Researcher: A phenylalanine on a loop, just ahead of two glycines, marks this site on the CST complex subunit TEN1 from Schistosoma.

The target sequence, possibly one domain of the protein, is: MPRNAEVHICHGKYLVAGICKNRKFRLVGLQEQLSKEGHTPYLHDTSDLYEVTEIKVNEEVVHQCKVTDFQFGGDGELDPLCKIIVDKVNTAY

The starting design is a 92-residue minibinder: SSKRELERMMDFTLNLSAIVLMRASRLRRRFKRRGRKKDAERIARITLFIIRKNRRMDEILESGKEDMKELRKLVREILNALMKLIEIIRAN

The predicted pose of the binder on its target:
């Protein structure tokens, strides 16, 4: 099982709903859960993605979703998607 | 306009949720470590209620159907639940 993986969280351009401008808060829980497992998350804002979030380990995408698929709030412990992604990261090497 | 006021309230509610839910998560973990299972479960229940309501608010906004009455109801429900978490945090 990999520890100390460098996990690159790449998020793309968003359609601006008129209200929610803090979409990065949806990624805080994932970052917390990856850190808890001993990994190092990096957050990247890329112009090549439209409404897509990619989680990469060793330059390979291990998961792809929308930023809105994450539950908003907290440390991610209660978010099933965070658990799925952590499991994928742990098996990606 | 009342739509603009609602938009400001929703933005405030989401920002407050981000702050309060992180603090509540830390307190929940402390309760678990100290064997205070019922107190941790209380925080988890309120947290999941807030998460579900934020999800519903997102669904309405993404649908393009601007149901202002439902959005106002969701904001009130979320704020009430956040106040409960704040009270627990302040008491501990």
């Amino acid at each position: 099982m990999p520890r100390n993986a460098e996990v690159h969280i790449c998020h793309g351009k968003y359609l601006v709903a008129g209200i929610c401008k803090n979409r990065k808060f949806r990624l805080v829980g994932l970052q917390e859960q990856l850190s808890k497992e001993g990994h190092t998350p990096y957050l990247h804002d890329t112009s090549d993605l439209y409404e897509v979030t990619e989680i990469k380990v060793n330059e390979e995408v291990v998961h792809q979703c929308k930023v809105t698929d994450f539950q908003f709030g907290g440390d991610g412990e209660l978010d099933p998607l965070c658990k799925i992604i952590v499991d994928k990261v742990n098996t990606a090497y | 306009s009342s739509k603009r006021e609602l938009e400001r309230m929703m933005d405030f509610t989401l920002n407050l949720s981000a702050i309060v839910l992180m603090r509540a998560s830390r307190l929940r973990r402390r309760f678990k470590r100290r064997g205070r299972k019922k107190d941790a479960e209380r925080i988890a229940r309120i947290t999941l209620f807030i998460i579900r309501k934020n999800r519903r608010m997102d669904e309405i906004l993404e649908s393009g159907k601007e149901d202002m009455k439902e959005l106002r109801k969701l904001v009130r429900e979320i704020l009430n639940a956040l106040m409960k978490l704040i009270e627990i945090i302040r008491a501990n």

How do the two meet?

Modeller: Every structure and binding verdict here comes from computation, with no measurement behind it. Two binder helices gather around that phenylalanine, target Phe72. To one side the target offers Ile19, Lys21 and Arg26 on a helical surface, and to the other Asp75, Glu77 and Leu78 on a loop.

Researcher: Binder Asn54, on the second helix, rests against target Phe72. What does Asn54→Lys do?

Modeller: It gives a predicted gain and becomes the baseline, the design to beat. Lys54 still lies against Phe72, though near the like charge of target Arg26. Elsewhere, binder Asp11 gains a salt bridge to target Lys21, and binder Glu62 meets target Ile19 as some first-helix contacts drop away. Lysine's long hydrocarbon stem may suit the ring, or the wider shift may be what helps.

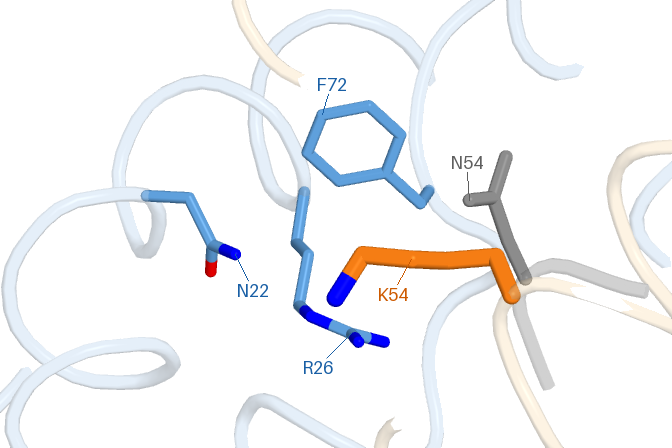
Asn54→Lys beside target Asn22, Arg26 and Phe72, with the old side chain gray, the new one orange and target residues blue. Only one of the repeated predictions is pictured each time, with dashes for its possible hydrogen bonds; the text follows the consensus of the predictions, so the two can differ.

Researcher: One turn along, binder Asp58 forms a salt bridge with target Arg26. What about Asp58→Trp?

Modeller: That design ranks lower. The tryptophan spreads over target Tyr14, Val16, Arg26 and Thr68, but the salt bridge is gone, as is the one from binder Asp11. The added surface apparently does not repay the lost charge pairing.

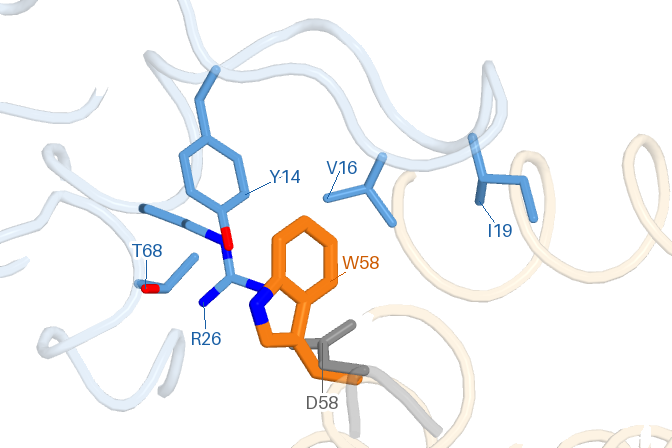
Asp58→Trp among target Tyr14, Val16, Ile19, Arg26 and Thr68.

Researcher: Binder Ala44 and Leu48, on the second helix, both touch target Leu78. How do Ala44→Gly and Leu48→Asn fare together?

Modeller: They bring a large predicted loss, and the binder can no longer be placed reliably. Both remove nonpolar surface beside Leu78, and glycine can loosen a helix, so either could be responsible.

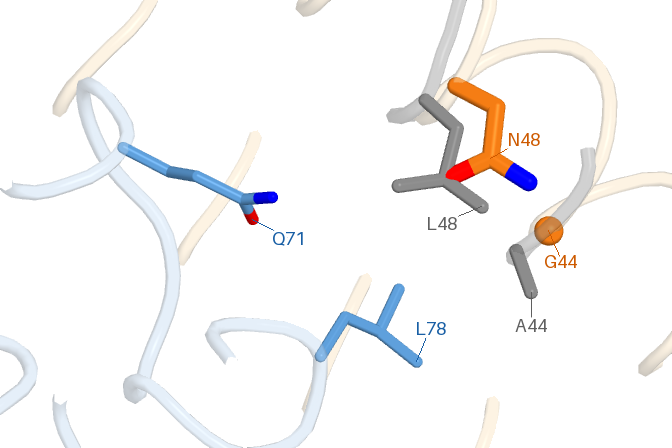
Ala44→Gly and Leu48→Asn near target Gln71 and Leu78.

Researcher: On the first helix, binder Asp11 pairs with target Lys21. What happens with Asp11→Ala?

Modeller: The design is much less likely to bind, by the model. No dependable arrangement of the complex emerges. Alanine cannot pair with the lysine, which may matter, though the aspartate could also be serving the binder's own helix.

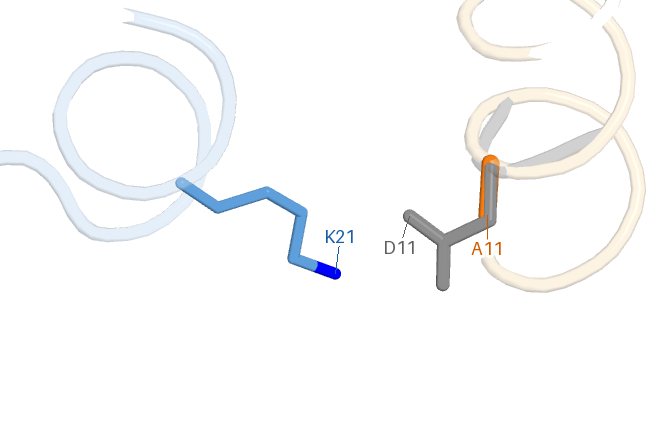
Asp11→Ala, laid onto the earlier design's pose, with target Lys21.

Researcher: Binder Arg55, on the second helix, hydrogen-bonds to the backbone of target Thr68 but sits near the positive target Arg26. How does Arg55→Thr come out?

Modeller: It ranks below the baseline. Threonine makes no consistent contact with the target. Easing the repulsion seems not to make up for the lost reach here, and a branched threonine is also less comfortable in a helix.

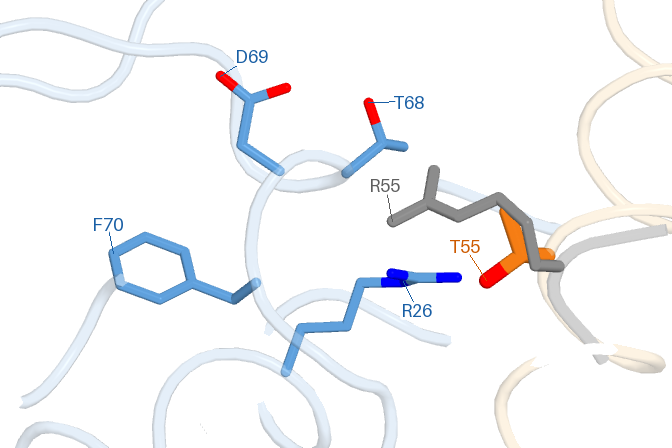
Arg55→Thr with target Arg26, Thr68, Asp69 and Phe70.

Researcher: Binder Ser17, on the first helix, touches target Phe72, and binder Ile51, on the second, touches target Gln71. What of Ser17→Thr with Ile51→Asn?

Modeller: The pair ranks higher, and both replacements join the baseline. Thr17 stays against Phe72, while Asn51 keeps the Gln71 contact and adds a hydrogen bond to the Phe72 backbone. Binder Leu48 leaves target Leu78. An amide suits a loop's exposed backbone, so the new bond is a plausible reason, but the threonine's share cannot be separated.

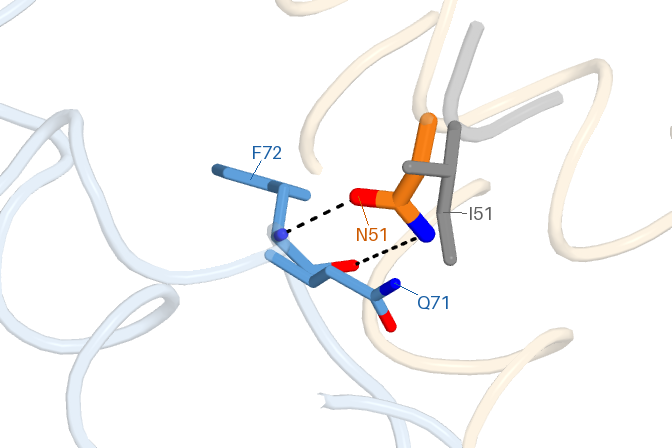
Ile51→Asn beside target Gln71 and Phe72.

Researcher: Binder Ser25, on the first helix, sits against target Asp75 and hydrogen-bonds to its backbone. What follows from Ser25→Val?

Modeller: A large predicted loss. Valine touches target Gly74 and Asp75 but has no hydroxyl for the bond, and binder Leu21 loses target Gly73. Covering a polar backbone group without giving it a partner is probably costly.

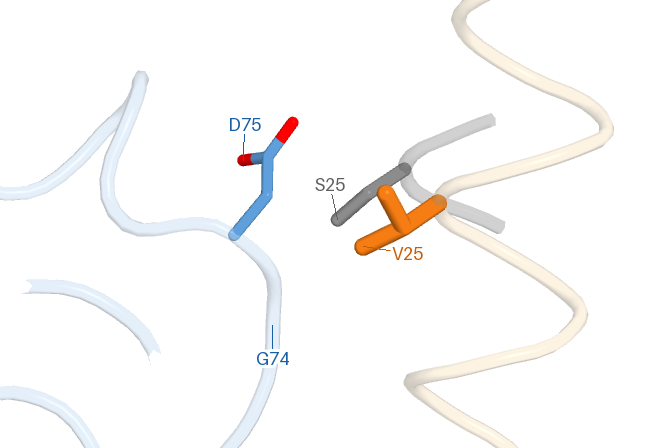
Ser25→Val next to target Gly74 and Asp75.

Researcher: Binder Arg29 forms a salt bridge with target Asp75. At the other end of the site, binder Glu62 pairs with target Lys66 and touches Ile19. What do Arg29→Ile and Glu62→Leu do?

Modeller: By the model, this design is less likely to bind. Ile29 only grazes target Asp75 and Glu77, while Leu62 lies against target Tyr14 and Ile19. Trading charge pairs for nonpolar contact looks unfavorable, though either replacement could carry the cost.

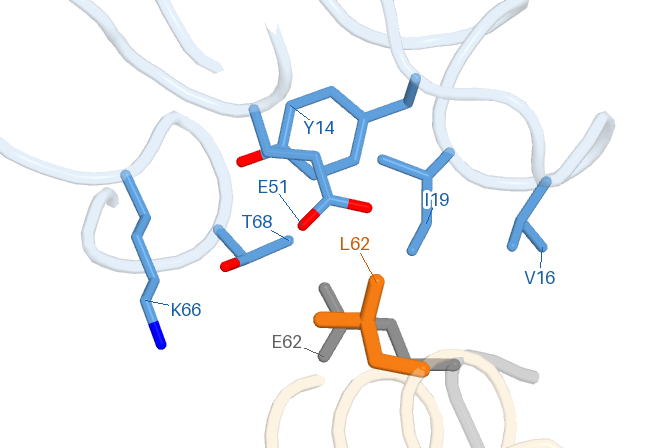
Glu62→Leu with target Tyr14, Val16, Ile19, Glu51, Lys66 and Thr68.

Researcher: Suppose Asp11→Ala comes with Asp58→Val. Binder Asp11 pairs with target Lys21, and binder Asp58 pairs with target Arg26 while touching Ile19.

Modeller: That combination ranks far lower. Ala11 has no lasting contact, Val58 meets target Thr68, and binder Arg55 loses its bond to the Thr68 backbone. Removing both acidic partners of this positive patch is a likely cause, in keeping with the single replacements at these positions.

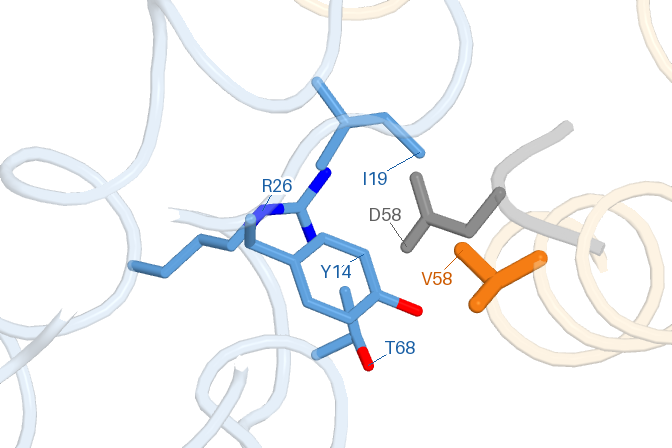
Asp58→Val among target Tyr14, Ile19, Arg26 and Thr68.

Researcher: And Ala44→Asp with Asp58→Glu? The alanine touches target Leu78, and the aspartate has those same partners, Ile19 and Arg26.

Modeller: The predicted loss is large, with no trustworthy placement of the binder. I suspect the charge introduced beside nonpolar Leu78, since glutamate preserves the charge at binder position 58. Its extra length could also hurt, however, and this design cannot tell the two apart.

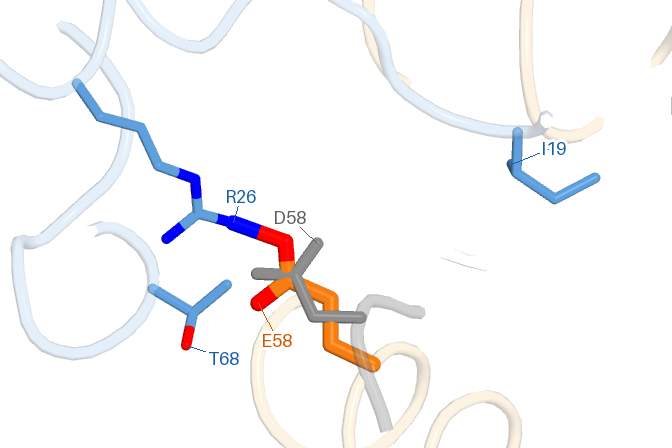
Asp58→Glu near target Ile19, Arg26 and Thr68.

Researcher: On the first helix, binder Leu14 touches target Phe72 and binder Ala18 touches target Phe25. Where do Leu14→Ser and Ala18→Gly lead?

Modeller: To a design more likely to bind, by the model, so both enter the baseline. Ser14 meets target Asn22, and Gly18 just brushes Phe25 and Phe72. Binder Met22 now reaches target Val28, and binder Asn51 settles against Phe72. Smaller residues may let their neighbors seat more closely, though neither replacement can be credited alone.

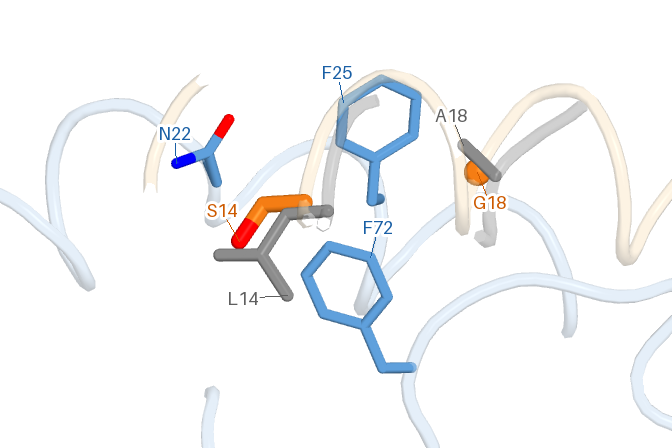
Leu14→Ser and Ala18→Gly with target Asn22, Phe25 and Phe72.

Researcher: In this baseline, binder Asp11 only skims target Lys21 and Asn22, and binder Ala44 still touches target Leu78. What about Asp11→Ile with Ala44→Leu?

Modeller: It ranks far below the baseline. Ile11 makes only glancing contact with target Gly18, Lys21 and Asn22. Leu44 touches Leu78, but binder Arg28 and Thr47 lose their hold on it, and binder Ser25 loses its backbone bond. The bulkier leucine may displace the loop, although losing Asp11 was costly by itself earlier.

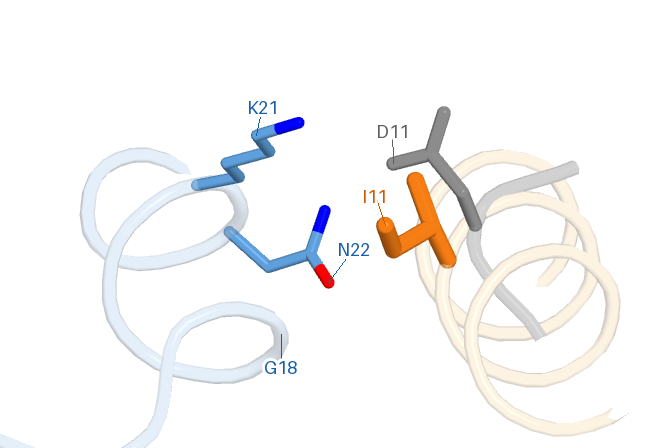
Asp11→Ile beside target Gly18, Lys21 and Asn22.

Researcher: Take that lightly engaged aspartate again, with binder Ser25, which lies against target Gly74 and bonds to the Asp75 backbone. How do Asp11→Phe and Ser25→Tyr do?

Modeller: Binding becomes much less likely, by the model. Phe11 leans on target Lys21, and Tyr25 covers target Gly74, Asp75 and Leu78 without the backbone bond. Binder Met22 and Ala44 both lose contacts. As with valine, the missing serine bond may matter, here with crowding added, but the phenylalanine could contribute too.

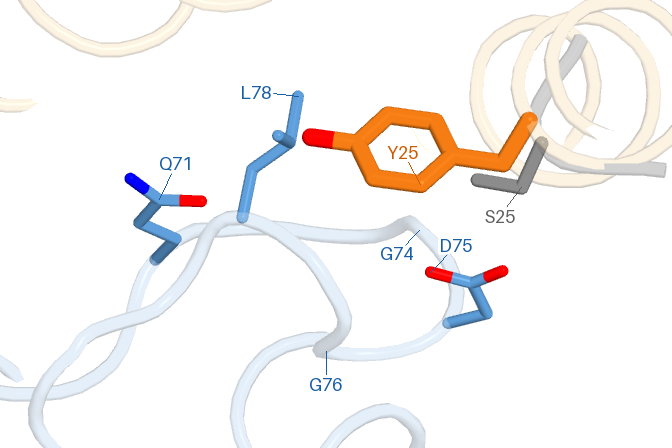
Ser25→Tyr with target Gln71, Gly74, Asp75, Gly76 and Leu78.

Researcher: Binder Asp58 still touches target Ile19 and pairs with Arg26. What does Asp58→Phe do alone?

Modeller: It produces a predicted loss. The ring contacts target Tyr14, Ile19 and Thr68, but the salt bridge goes, and binder Glu62 comes off Ile19. Together with tryptophan, this suggests that the position values negative charge over aromatic surface.

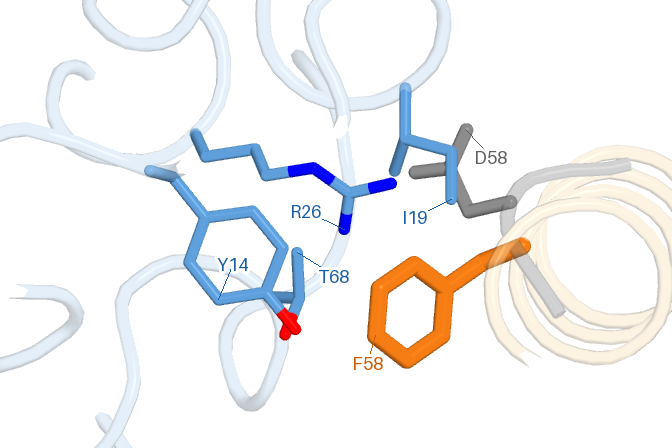
Asp58→Phe among target Tyr14, Ile19, Arg26 and Thr68.

Researcher: What about Ala44→Val by itself, where the binder meets target Leu78?

Modeller: The ranking is essentially unchanged, so alanine stays. Valine keeps the Leu78 contact, while binder Arg28 shifts from Leu78 toward target Glu77. There seems to be room for a slightly larger nonpolar group, but no reward for it.

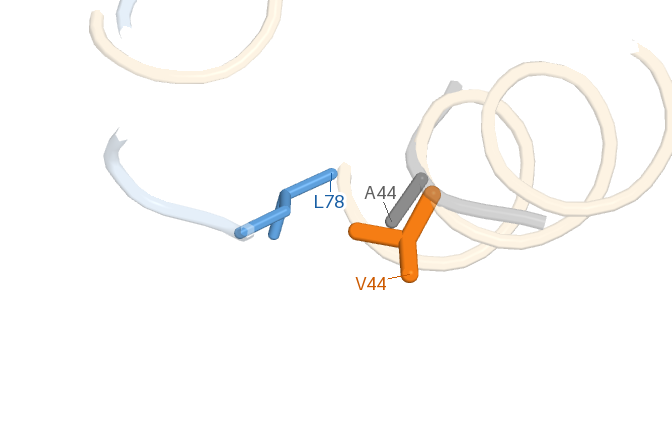
Ala44→Val next to target Leu78.

Researcher: Binder Asn15 scarcely reaches target Asn22 and Phe25. Binder Arg55 bonds to the backbone of target Thr68 and Phe70, close to Arg26. What comes of Asn15→Gln with Arg55→Glu?

Modeller: The design is about level with the baseline and is not carried forward. Gln15 hydrogen-bonds to Asn22 and rests on Phe25, while Glu55 finds no stable partner. The longer amide may offset the lost backbone bonds, which would fit the loss with threonine alone at position 55.

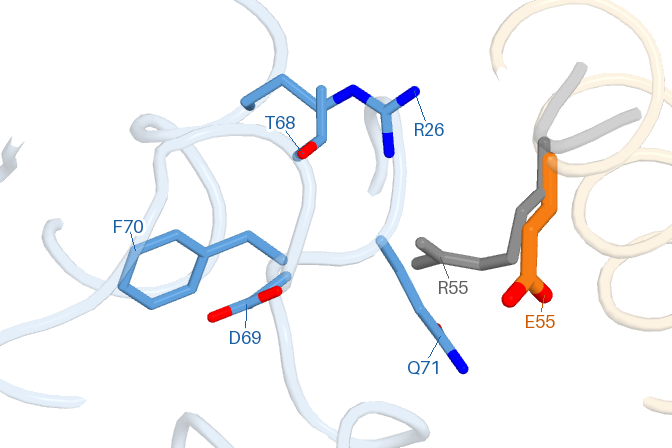
Arg55→Glu with target Arg26, Thr68, Asp69, Phe70 and Gln71.

Researcher: And if Arg55→Glu, at that same backbone contact, comes with Arg28→Glu? Binder Arg28, on the first helix, pairs with target Glu77 and touches Leu78.

Modeller: Then there is a large predicted loss, and the model finds no convincing way to seat the binder. Position 28 would now present an acid to an acidic loop, so repulsion is a reasonable guess. But Glu55 also comes without Gln15 here, so the cost may be shared.

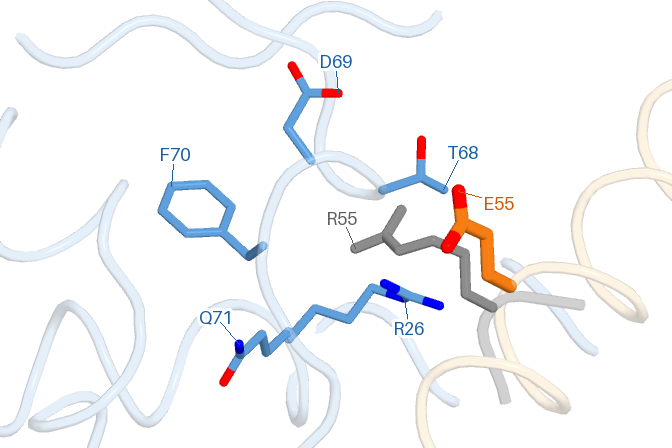
Arg55→Glu in the design with Arg28→Glu, near target Arg26, Thr68, Asp69, Phe70 and Gln71.

Researcher: Binder Lys32 also forms a salt bridge with target Glu77. How does Lys32→Arg fare with Arg55→Trp, replacing the arginine bonded to target Thr68 and Phe70?

Modeller: There is no appreciable predicted change, and the baseline stands. Arg32 keeps the salt bridge. Trp55 retains hydrogen bonding to that backbone and lies against target Phe70 and Gln71. Each replacement seems to preserve its predecessor's job.

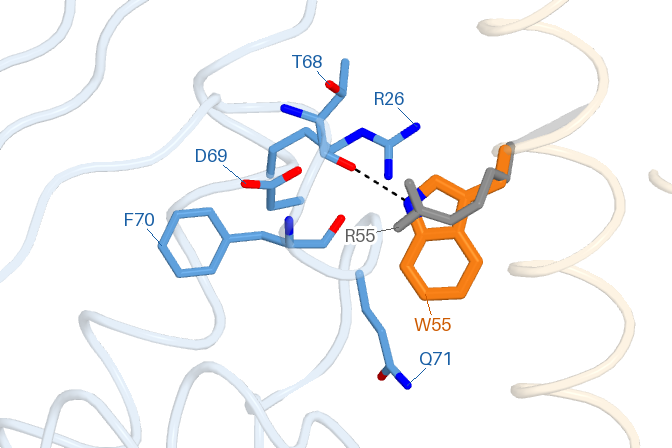
Arg55→Trp beside target Arg26, Thr68, Asp69, Phe70 and Gln71.

Researcher: Which design is best overall?

Modeller: The one carrying Leu14→Ser, Ser17→Thr, Ala18→Gly, Ile51→Asn and Asn54→Lys. It ranks far higher than the start, and its interface is predicted with confidence.

Its sequence is: SSKRELERMMDFTSNLTGIVLMRASRLRRRFKRRGRKKDAERIARITLFINRKKRRMDEILESGKEDMKELRKLVREILNALMKLIEIIRAN

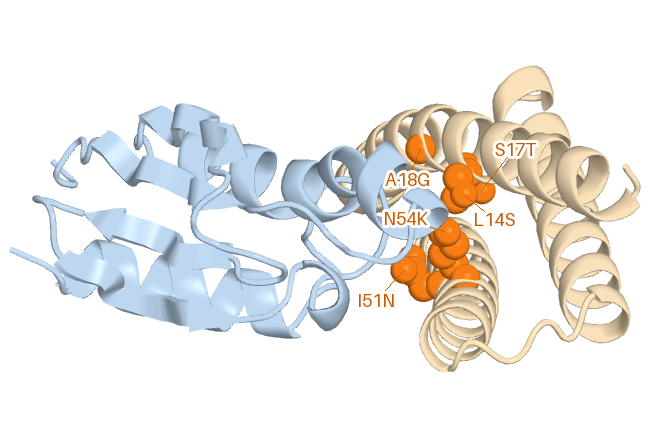
The whole final complex, with the target pale blue, the binder pale orange and side chains that differ from the start as orange spheres.

Researcher: So what does this target want from a binder?

Modeller: The predictions favor surrounding target Phe72 with binder Thr17, Lys54 and Asn51, whose amide bonds to the loop backbone. Small residues at binder positions 14 and 18 are favored as a pair, with Met22 spanning target Val28, Glu32 and the loop.

Along the acidic loop, they favor a small hydrogen-bonding serine at binder position 25, positive side chains at 28, 29 and 32 for target Asp75 and Glu77, and a small nonpolar residue at 44 for target Leu78. Across the site, they favor binder Asp58 facing target Arg26, and keeping binder Asp11, although its faint final contacts do not explain why. Binder position 55 appears more flexible, with arginine or tryptophan reaching the target backbone.

The things to avoid, by these predictions, are trading salt bridges or backbone hydrogen bonds for hydrophobic bulk and, more tentatively, placing acids beside target Glu77 and Leu78.